Study notes: a minibinder on a tetratricopeptide repeat protein

One lysine stands out at this site, a positive charge set among mostly nonpolar neighbours. It belongs to a tetratricopeptide repeat protein from an unclassified Myxococcus, and the chain shown may be one domain of it. Repeats of this family are built from paired helices and often serve as surfaces for holding other proteins. The binder is a minibinder of 81 residues. Everything reported here, structures and outcomes alike, is a model's prediction and not a laboratory measurement.

Target sequence: MRLEREGQVDRAIDVLTRAIAQAPEAAVLYSKLALILVHQRKDYRRAVELLERAVALEPNHPVFQQNLLKVTGLAAASPGPRKEEKRGLFARLTGRRS

Starting design: QEEEREEAYEVFDVIILELYLENPTSPEMRKIALRLLQISDLIRERFGESGSIDEYEEKIFEEAAKLNPELAELIREKLKR

Folding the sequences together gives this model.
């Protein structure tokens, strides 16, 4: 079940990536991918980048702006910048990556 | 709970996206699939953490049928697997 769940998440990302390749101006696709990354990968940095693109494509869409604010707050509340900066530098020097 | 709701949202999103990808020669079907994805975000935001999967499903089918009854039927068929 948990391995099946990871495969479902990977499929969702793949389907969204293929849809973006066909419709790169469809802002909703970037928003959907960002939400998957937030909820399933906790990858807040990439999610912010995707939501910024969704907002740039459709600046009047209230959900995209609300999601950008929420995820930006999650990224800022994450200890990632200080821990990641410290671990990232050390991991790069040792060749480790998570 | 929250994890189950997120999984259900993803299932519906993937189904709608598959319909988008499978209909490259139907601009109208592709347009309404993308529009339904936008509507799904609005439904999800309105329900917040208190909505049920059944209420979400009911609403998404209602909105799909408003856009195009064929879209609603195609989604139902994909859900059956």
């Amino acid at each position: 079940m948990r391995l099946e769940r990871e495969g479902q998440v990977d499929r969702a990302i793949d389907v969204l990536t293929r849809a973006i390749a066909q419709a790169p101006e469809a802002a909703v696709l970037y928003s959907k991918l960002a939400l998957i990354l937030v909820h399933q990968r906790k990858d807040y940095r990439r999610a912010v980048e995707l939501l910024e693109r969704a907002v740039a494509l459709e600046p009047n869409h209230p959900v995209f702006q609300q999601n950008l604010l929420k995820v930006t707050g999650l990224a800022a509340a994450s200890p990632g910048p200080r821990k990641e900066e410290k671990r990232g530098l050390f991991a790069r020097l040792t060749g480790r990556r998570s | 709970q929250e994890e189950e709701r997120e999984e259900a949202y993803e299932v519906f999103d993937v189904i709608i996206l598959e319909l988008y990808l499978e209909n490259p020669t139907s601009p109208e079907m592709r347009k309404i699939a993308l529009r339904l994805l936008q509507i799904s975000d609005l439904i999800r935001e309105r329900f917040g953490e208190s909505g049920s999967i059944d209420e979400y499903e009911e609403k998404i089918f209602e909105e799909a049928a408003k856009l195009n009854p064929e879209l609603a039927e195609l989604i139902r068929e994909k859900l059956k697997r």

That lysine is the target's Lys32. In the starting design, the binder's Asp13 and Asp41 both form salt bridges with it, and the binder's Ser40 hydrogen-bonds to it. Around it, the binder's first two helices cover a largely nonpolar surface. From helix 1, Val14, Leu17 and Leu21 reach the target's Ala12, Val15, Leu16 and Ala19. From helix 2, Leu34 and Leu37 cover the target's Ala26, Val28 and Leu29. Charged target residues, such as Arg5 and Arg11, lie toward the edges, where the binder's Glu7 and Glu18 pair with them.

1. In helix 1 of the starting design, what happens if Glu7 to Asp and Leu17 to Tyr are made together? The variant is far inferior by the score, so the starting design remains the best design so far. Before the edits, the binder's Glu7 forms a salt bridge with the target's Arg5, and Leu17 lies against the target's Val15 and Leu16. Afterward, the model no longer places either residue reliably. Tyr is bulkier than Leu and may not fit here, but the shorter acid at position 7 changes too, and the pair cannot be separated.

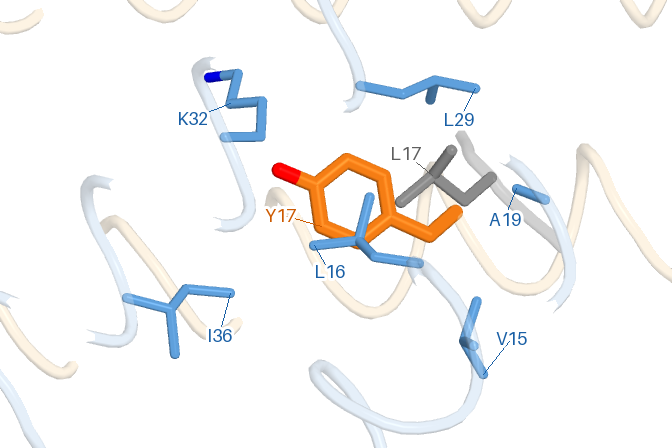
Close-up of the binder's Leu17 to Tyr near the target's Val15, Leu16 and Leu29, with the old side chain gray, the new one orange and the target's residues blue. Here and below, any dashes link polar atoms that lie close in one sampled model; the text counts only contacts that most of the models share.

2. What if Leu17 in helix 1 becomes Ala instead, along with Leu42 to Val in helix 2? This variant is superior by the score and becomes the best design so far, carrying both edits forward. Ala17 only grazes the target's Val15 and Leu16, which Leu17 had covered, and position 42 goes from a slight touch on the target's Val63 to no steady contact. Meanwhile the binder's Glu18 now rests on Val15, and its Tyr20 on the target's Ala23. Perhaps the smaller side chain at 17 lets its neighbours settle closer, though the share of each edit is unknown.

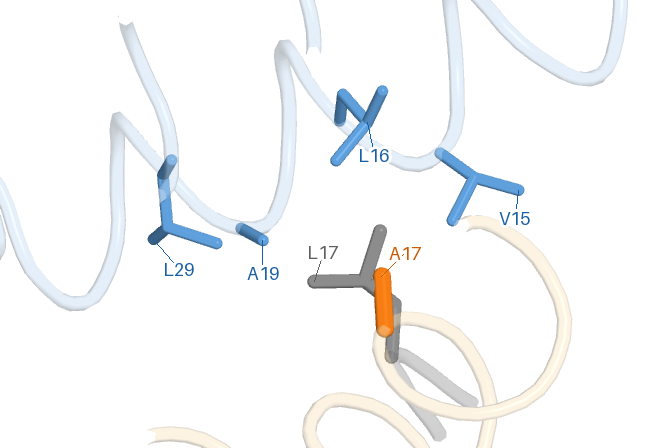
Close-up of the binder's Leu17 to Ala, with the target's Val15, Leu16, Ala19 and Leu29.

3. Helix 2 now takes two edits, Leu34 to Ser and Glu45 to Leu: how does the variant fare? By the score it is far inferior, and the best design so far is unchanged. Leu34 had been packed against the target's Ala26 and Leu29; Ser34 makes only faint contact with Ala26 and Val28. Position 45 touches the target's Val63 before and after. A likely reason is that a polar side chain at 34 is a poor partner for this nonpolar patch, although the edit at 45 is not ruled out as a contributor.

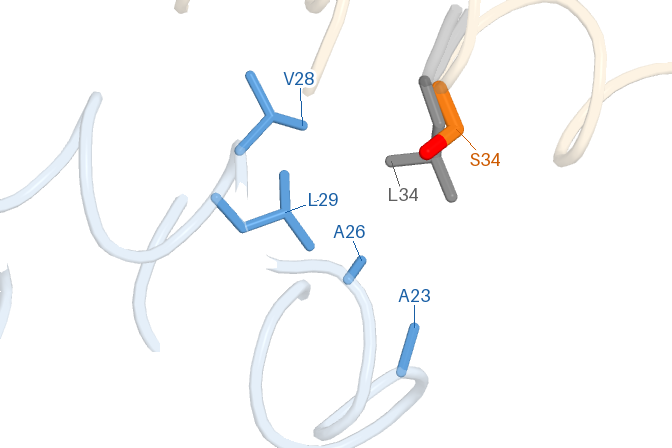
Close-up of the binder's Leu34 to Ser, with the target's Ala23, Ala26, Val28 and Leu29.

4. Can Glu6 to Arg in helix 1 and Gln38 to Tyr in helix 2 improve matters together? The variant comes out level by the score, so neither edit is kept. Arg6 stays against the target's His39, just as Glu6 did. Tyr38 gains more: besides Val28 and the hydrogen bond to the target's Glu58 that Gln38 already had, it packs on Glu58, His61 and Phe64, and its side chain hydrogen-bonds to the backbone of Ala27. The binder's Glu3 also picks up a salt bridge with the target's Arg5. The contacts do not explain why so much new contact brings no gain.

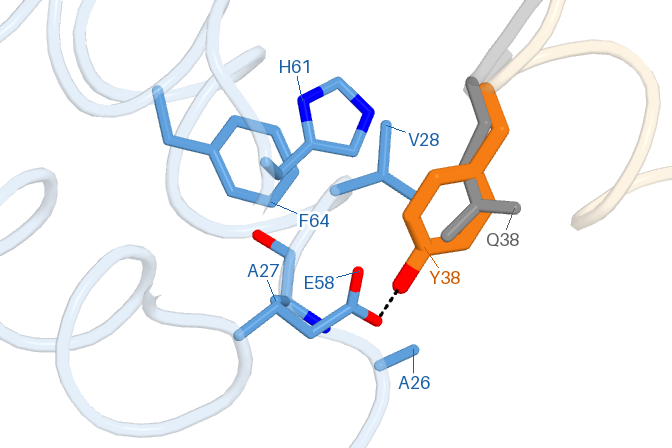
Close-up of the binder's Gln38 to Tyr, with the target's Ala27, Val28, Glu58, His61 and Phe64.

5. Suppose Leu37 to Asn and Glu45 to Leu are made in helix 2. Better or worse? The answer is inferior by the score, and the best design so far stands. Asn37 still lies on the target's Val28 and Lys32, but the hydrogen bond that the backbone of residue 37 made to Lys32 is gone, and the binder's Tyr20 no longer rests on the target's Ala23. Leu45 meets Val63 as Glu45 did. Polar Asn may simply suit Val28 less well than Leu does, but with two edits made at once this remains a guess.

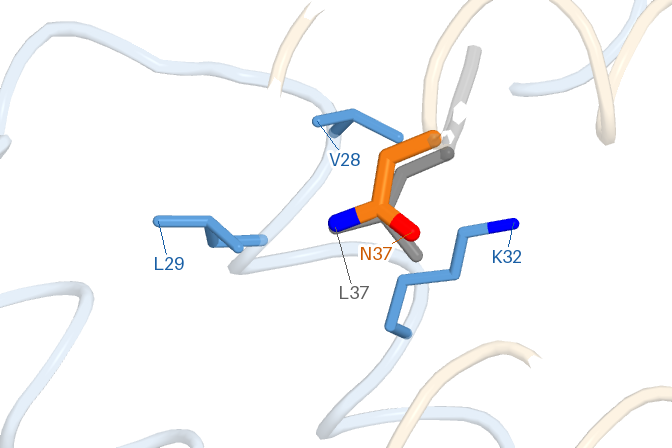
Close-up of the binder's Leu37 to Asn, with the target's Val28, Leu29 and Lys32.

6. What does Glu6 to Arg do on its own? Nothing much: the variant is neither superior nor inferior by the score, and the best design so far keeps Glu6. Either side chain packs against the target's His39. Elsewhere, the binder's Glu7 regains its contact and salt bridge with the target's Arg5. Reversing the charge at position 6 appears to matter little, perhaps because both long side chains can lie along the same His39.

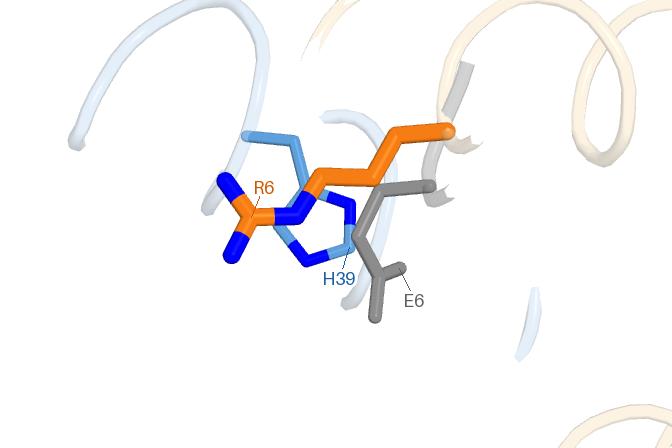
Close-up of the binder's Glu6 to Arg beside the target's His39.

7. Tyr20 sits in helix 1, and Tyr20 to Phe removes only its hydroxyl. Does that register? Hardly, since the variant is about equal by the score and the best design so far does not change. Tyr20 rests on the target's Ala19 and Ala23; Phe20 keeps both and adds Gln22. The aromatic ring, which the two side chains share, probably supplies most of the contact here.

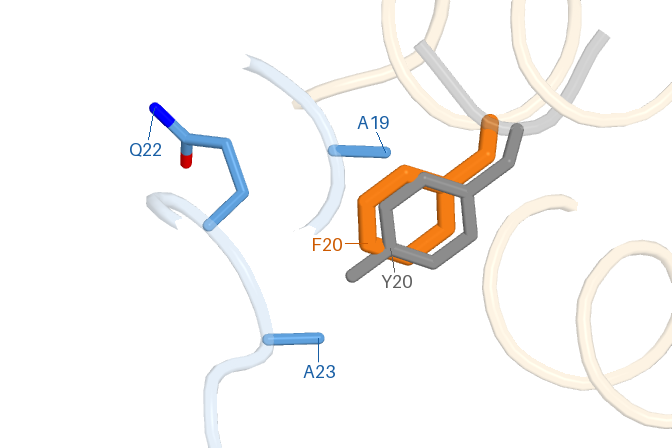
Close-up of the binder's Tyr20 to Phe, with the target's Ala19, Gln22 and Ala23.

8. Now Glu6 to Asn in helix 1 is joined by Asp41 to Leu in helix 2, which removes an acid from beside Lys32. What follows? The variant is superior by the score; it becomes the best design so far, and both edits carry forward. Asp41 had a salt bridge with the target's Lys32 and a contact with Val63. Leu41 gives up the salt bridge but packs on Val28, Lys32, Val63 and Phe64. Asn6 still packs on the target's His39 and now hydrogen-bonds to it, while the binder's Leu37 loses its touch on Lys32. A nonpolar side chain probably suits the surroundings of position 41 better than a charged one, but Asn6 may also contribute.

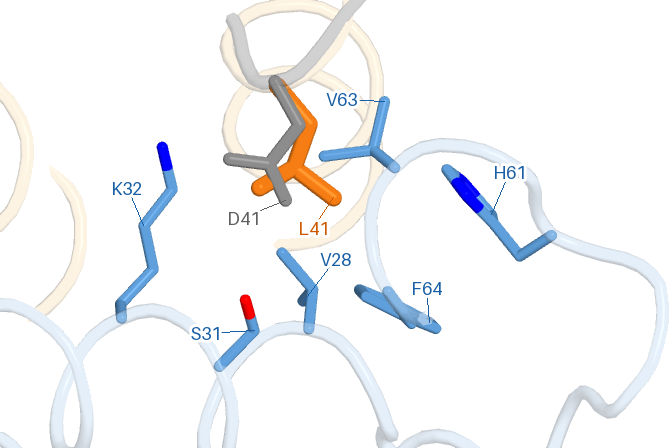
Close-up of the binder's Asp41 to Leu, with the target's Val28, Lys32, Val63 and Phe64.

9. How does the design respond to Leu21 to Glu, a single edit in helix 1? It is inferior by the score, so Leu21 stays. Leu21 covers the target's Val15, Arg18 and Ala19, whereas Glu21 keeps only Arg18. Around it, contacts shift both ways: the binder's Ala17, Tyr20 and Leu37 gain contact with Leu16, Ala19 and Lys32 of the target, while Val14 loses Val15 and Arg30 loses its hydrogen bond to Gln22. The likely cost is a charged side chain placed where nonpolar Val15 and Ala19 had been covered.

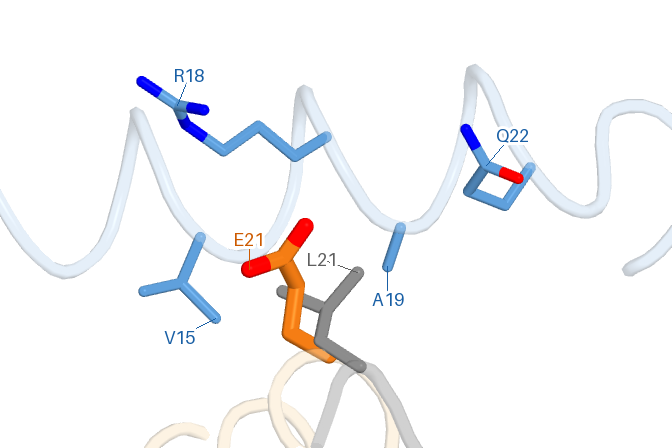
Close-up of the binder's Leu21 to Glu, with the target's Val15, Arg18, Ala19 and Gln22.

10. Gln38 to Tyr returns, this time alone and with Asn6 and Leu41 already in place. Does it help? Yes, the variant is superior by the score and is the best design so far, now with Tyr38. Gln38 had touched only the target's Val28. Tyr38 packs on Val28, Glu58 and Phe64, and its side chain hydrogen-bonds to Glu58 and to the backbone of Ala27 and Val28. A large aromatic side chain that can also hydrogen-bond plausibly suits this mixed surface.

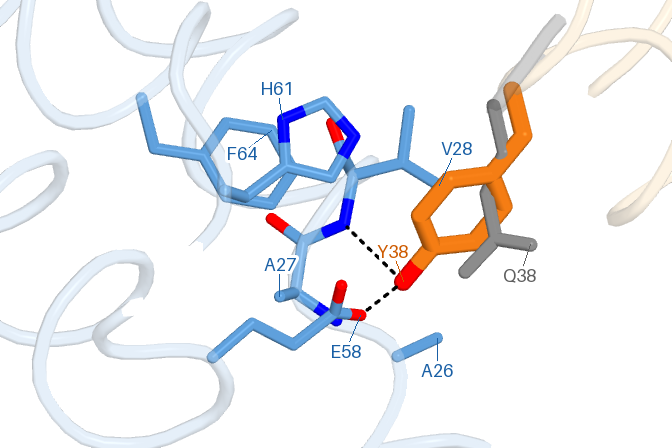
Close-up of the binder's Gln38 to Tyr in the design with Leu41, with the target's Ala27, Val28, Glu58 and Phe64.

11. Two edits fall in helix 1, Val14 to Thr and Tyr20 to Phe: what is their combined effect? The result is inferior by the score, and the best design so far holds. Thr14 keeps the target's Ala12 but loses Val15. Phe20 reaches Ala19 and Gln22 as well as the Ala23 that Tyr20 already touched. The binder's Glu10 also loses a hydrogen bond to the target's His39. The more polar Thr may be less at home beside Val15, but this pair alone does not show which edit costs more.

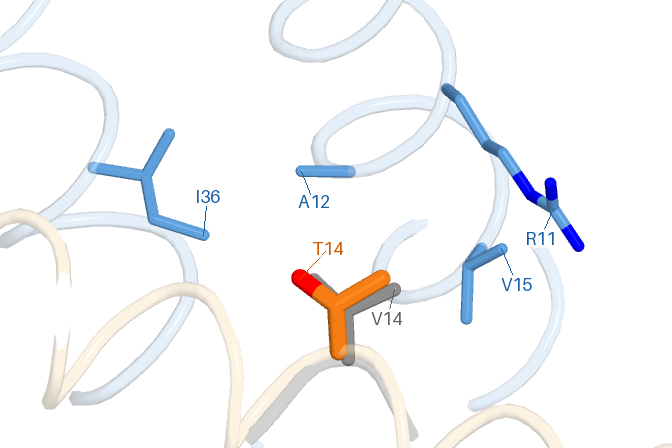
Close-up of the binder's Val14 to Thr, with the target's Arg11, Ala12, Val15 and Ile36.

12. What if Val14 to Thr is paired instead with Glu58 to Ala in the binder's helix 3? The score barely separates this variant from the best design so far, which stays in place. Here Thr14 holds both of the target's residues that Val14 covers, Ala12 and Val15. The binder's own residue 58, not to be confused with the target's Glu58, has no steady contact with the target in either form. The binder's Glu10 gains contact with the target's Gln40, while Tyr38 loses its hydrogen bond to the backbone of Val28. Thr is close to Val in size, which may be why it can stand in.

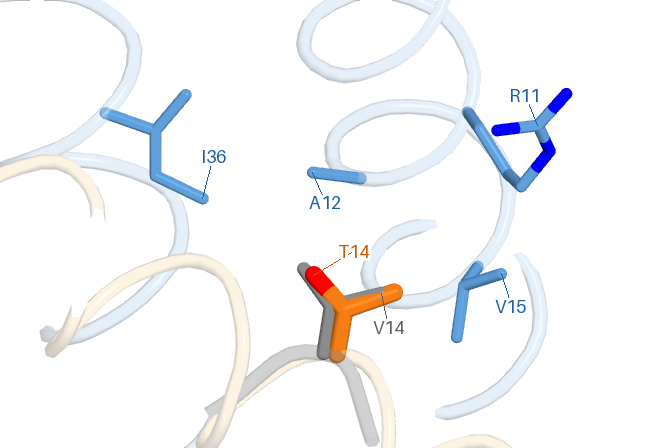
Close-up of the binder's Val14 to Thr in the variant with Ala58, with the target's Ala12 and Val15.

13. Consider Glu18 to Leu in helix 1 with Tyr38 to Thr in helix 2. Where does this leave the design? It is inferior by the score, and both original residues stay. Leu18 still packs on the target's Val15 but cannot keep Glu18's salt bridge with Arg11. Thr38 just brushes Val28 and His61, losing the hydrogen bonds of Tyr38 and its packing on Glu58 and Phe64. Thr is probably too small to replace the aromatic side chain, though the lost charge pair may also count.

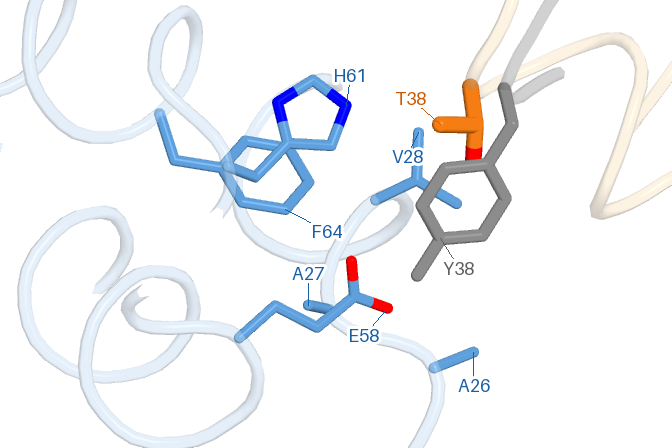
Close-up of the binder's Tyr38 to Thr, with the target's Val28, Glu58, His61 and Phe64.

14. Does Asn6 to Arg, made with Ile32 to Ala in helix 2, change the picture? No real difference appears by the score, and the best design so far is retained. Arg6 packs on the target's His39 as Asn6 does, and position 32 has no steady contact with the target before or after. The one recorded loss is the contact between the binder's Leu41 and the target's Lys32. Position 6 seems undemanding, presumably because quite different polar side chains can rest on His39.

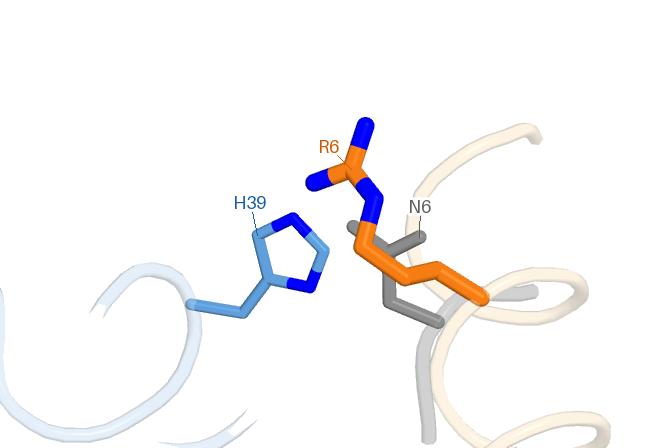
Close-up of the binder's Asn6 to Arg beside the target's His39.

15. Next, Tyr20 to Phe in helix 1 is combined with Leu34 to Gln in helix 2. How large is the effect? Large: the variant is far inferior by the score, and the best design so far is untouched. Gln34 keeps the target's Ala26 but loses Leu29, while Phe20 holds Ala23 and adds Ala19. Gln is roughly as long as Leu, so polarity rather than size may be the trouble beside Leu29, with the caveat that position 20 changed too.

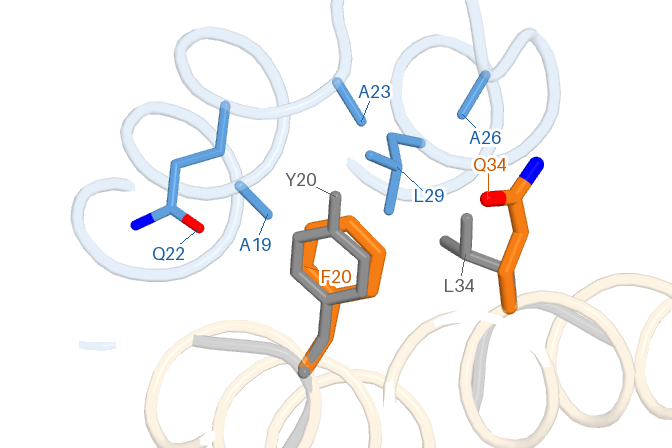
Close-up of the binder's Tyr20 to Phe and Leu34 to Gln, with the target's Ala19, Ala23, Ala26 and Leu29.

16. And Tyr20 to Phe alone, now that Tyr38 and Leu41 are present? By the score the variant is inferior, so Tyr20 remains. Phe20 again touches more of the target, adding Ala19 and Gln22 to Ala23, yet the binder's Glu7 loses its salt bridge with the target's Arg5. The contacts at position 20 do not account for the drop, and whether the distant salt bridge matters is unclear.

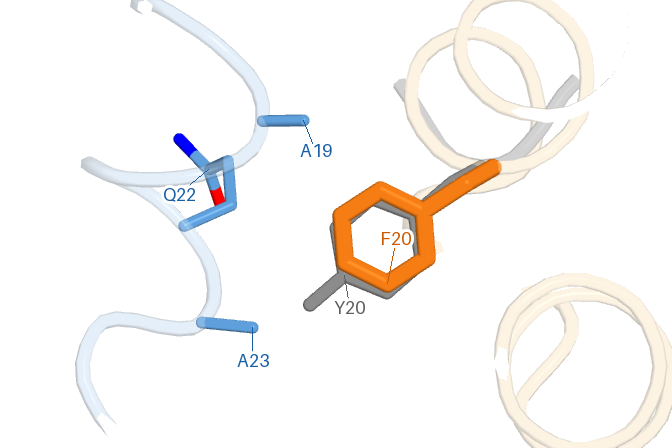
Close-up of the binder's Tyr20 to Phe in the design with Tyr38, with the target's Ala19, Gln22 and Ala23.

The overall best is therefore the design that first gained Tyr38 alongside Leu41. It differs from the start by Glu6 to Asn, Leu17 to Ala, Gln38 to Tyr, Asp41 to Leu and Leu42 to Val, and it is far superior to the start by the score.

Final design: QEEERNEAYEVFDVIIAELYLENPTSPEMRKIALRLLYISLVIRERFGESGSIDEYEEKIFEEAAKLNPELAELIREKLKR

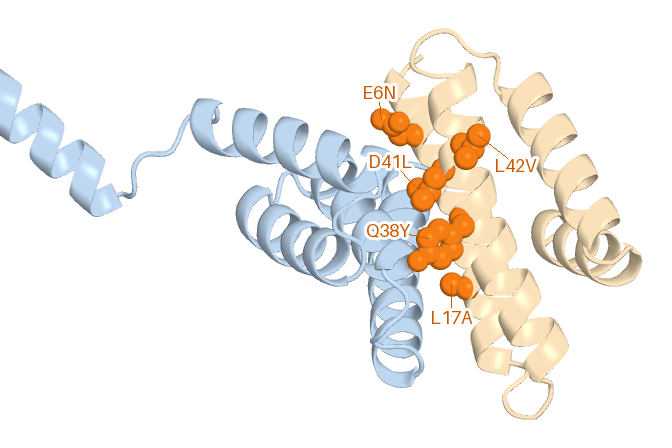
The whole final complex, with the target pale blue, the binder pale orange and the side chains that differ from the start shown as orange spheres.

What does this target want from a binder? The predictions favor nonpolar side chains where the surface is nonpolar. Leu21 over the target's Val15 and Ala19 has the clearest support, since Glu there is inferior on its own. Leu34 over Ala26 and Leu29 looks most sensitive: both polar replacements, Ser and Gln, come with large losses, though each had a companion edit. Leu37 over Val28 probably belongs with them, on thinner evidence.

Position 38 favors Tyr, which both packs and hydrogen-bonds around Val28, Glu58 and Phe64. Its benefit is isolated once, but it did not show in the earlier pairing with Arg6. Leu41 is favored beside Val63 and Phe64, although it arrived with Asn6. At 17, the small Ala is favored and the bulky Tyr is not, again from paired edits. Tyr20 is worth keeping in the final setting, even though Phe was equivalent earlier.

Charge suits the edges. The binder's Asp13 still pairs with Lys32, while Glu7 and Glu18 pair with Arg5 and Arg11; none of these has been tested alone. Positions 6 and 14 look more forgiving. What to avoid is a polar or charged side chain over the nonpolar patches and, as general caution, more positive charge near Lys32, where the binder's Arg44 already sits close.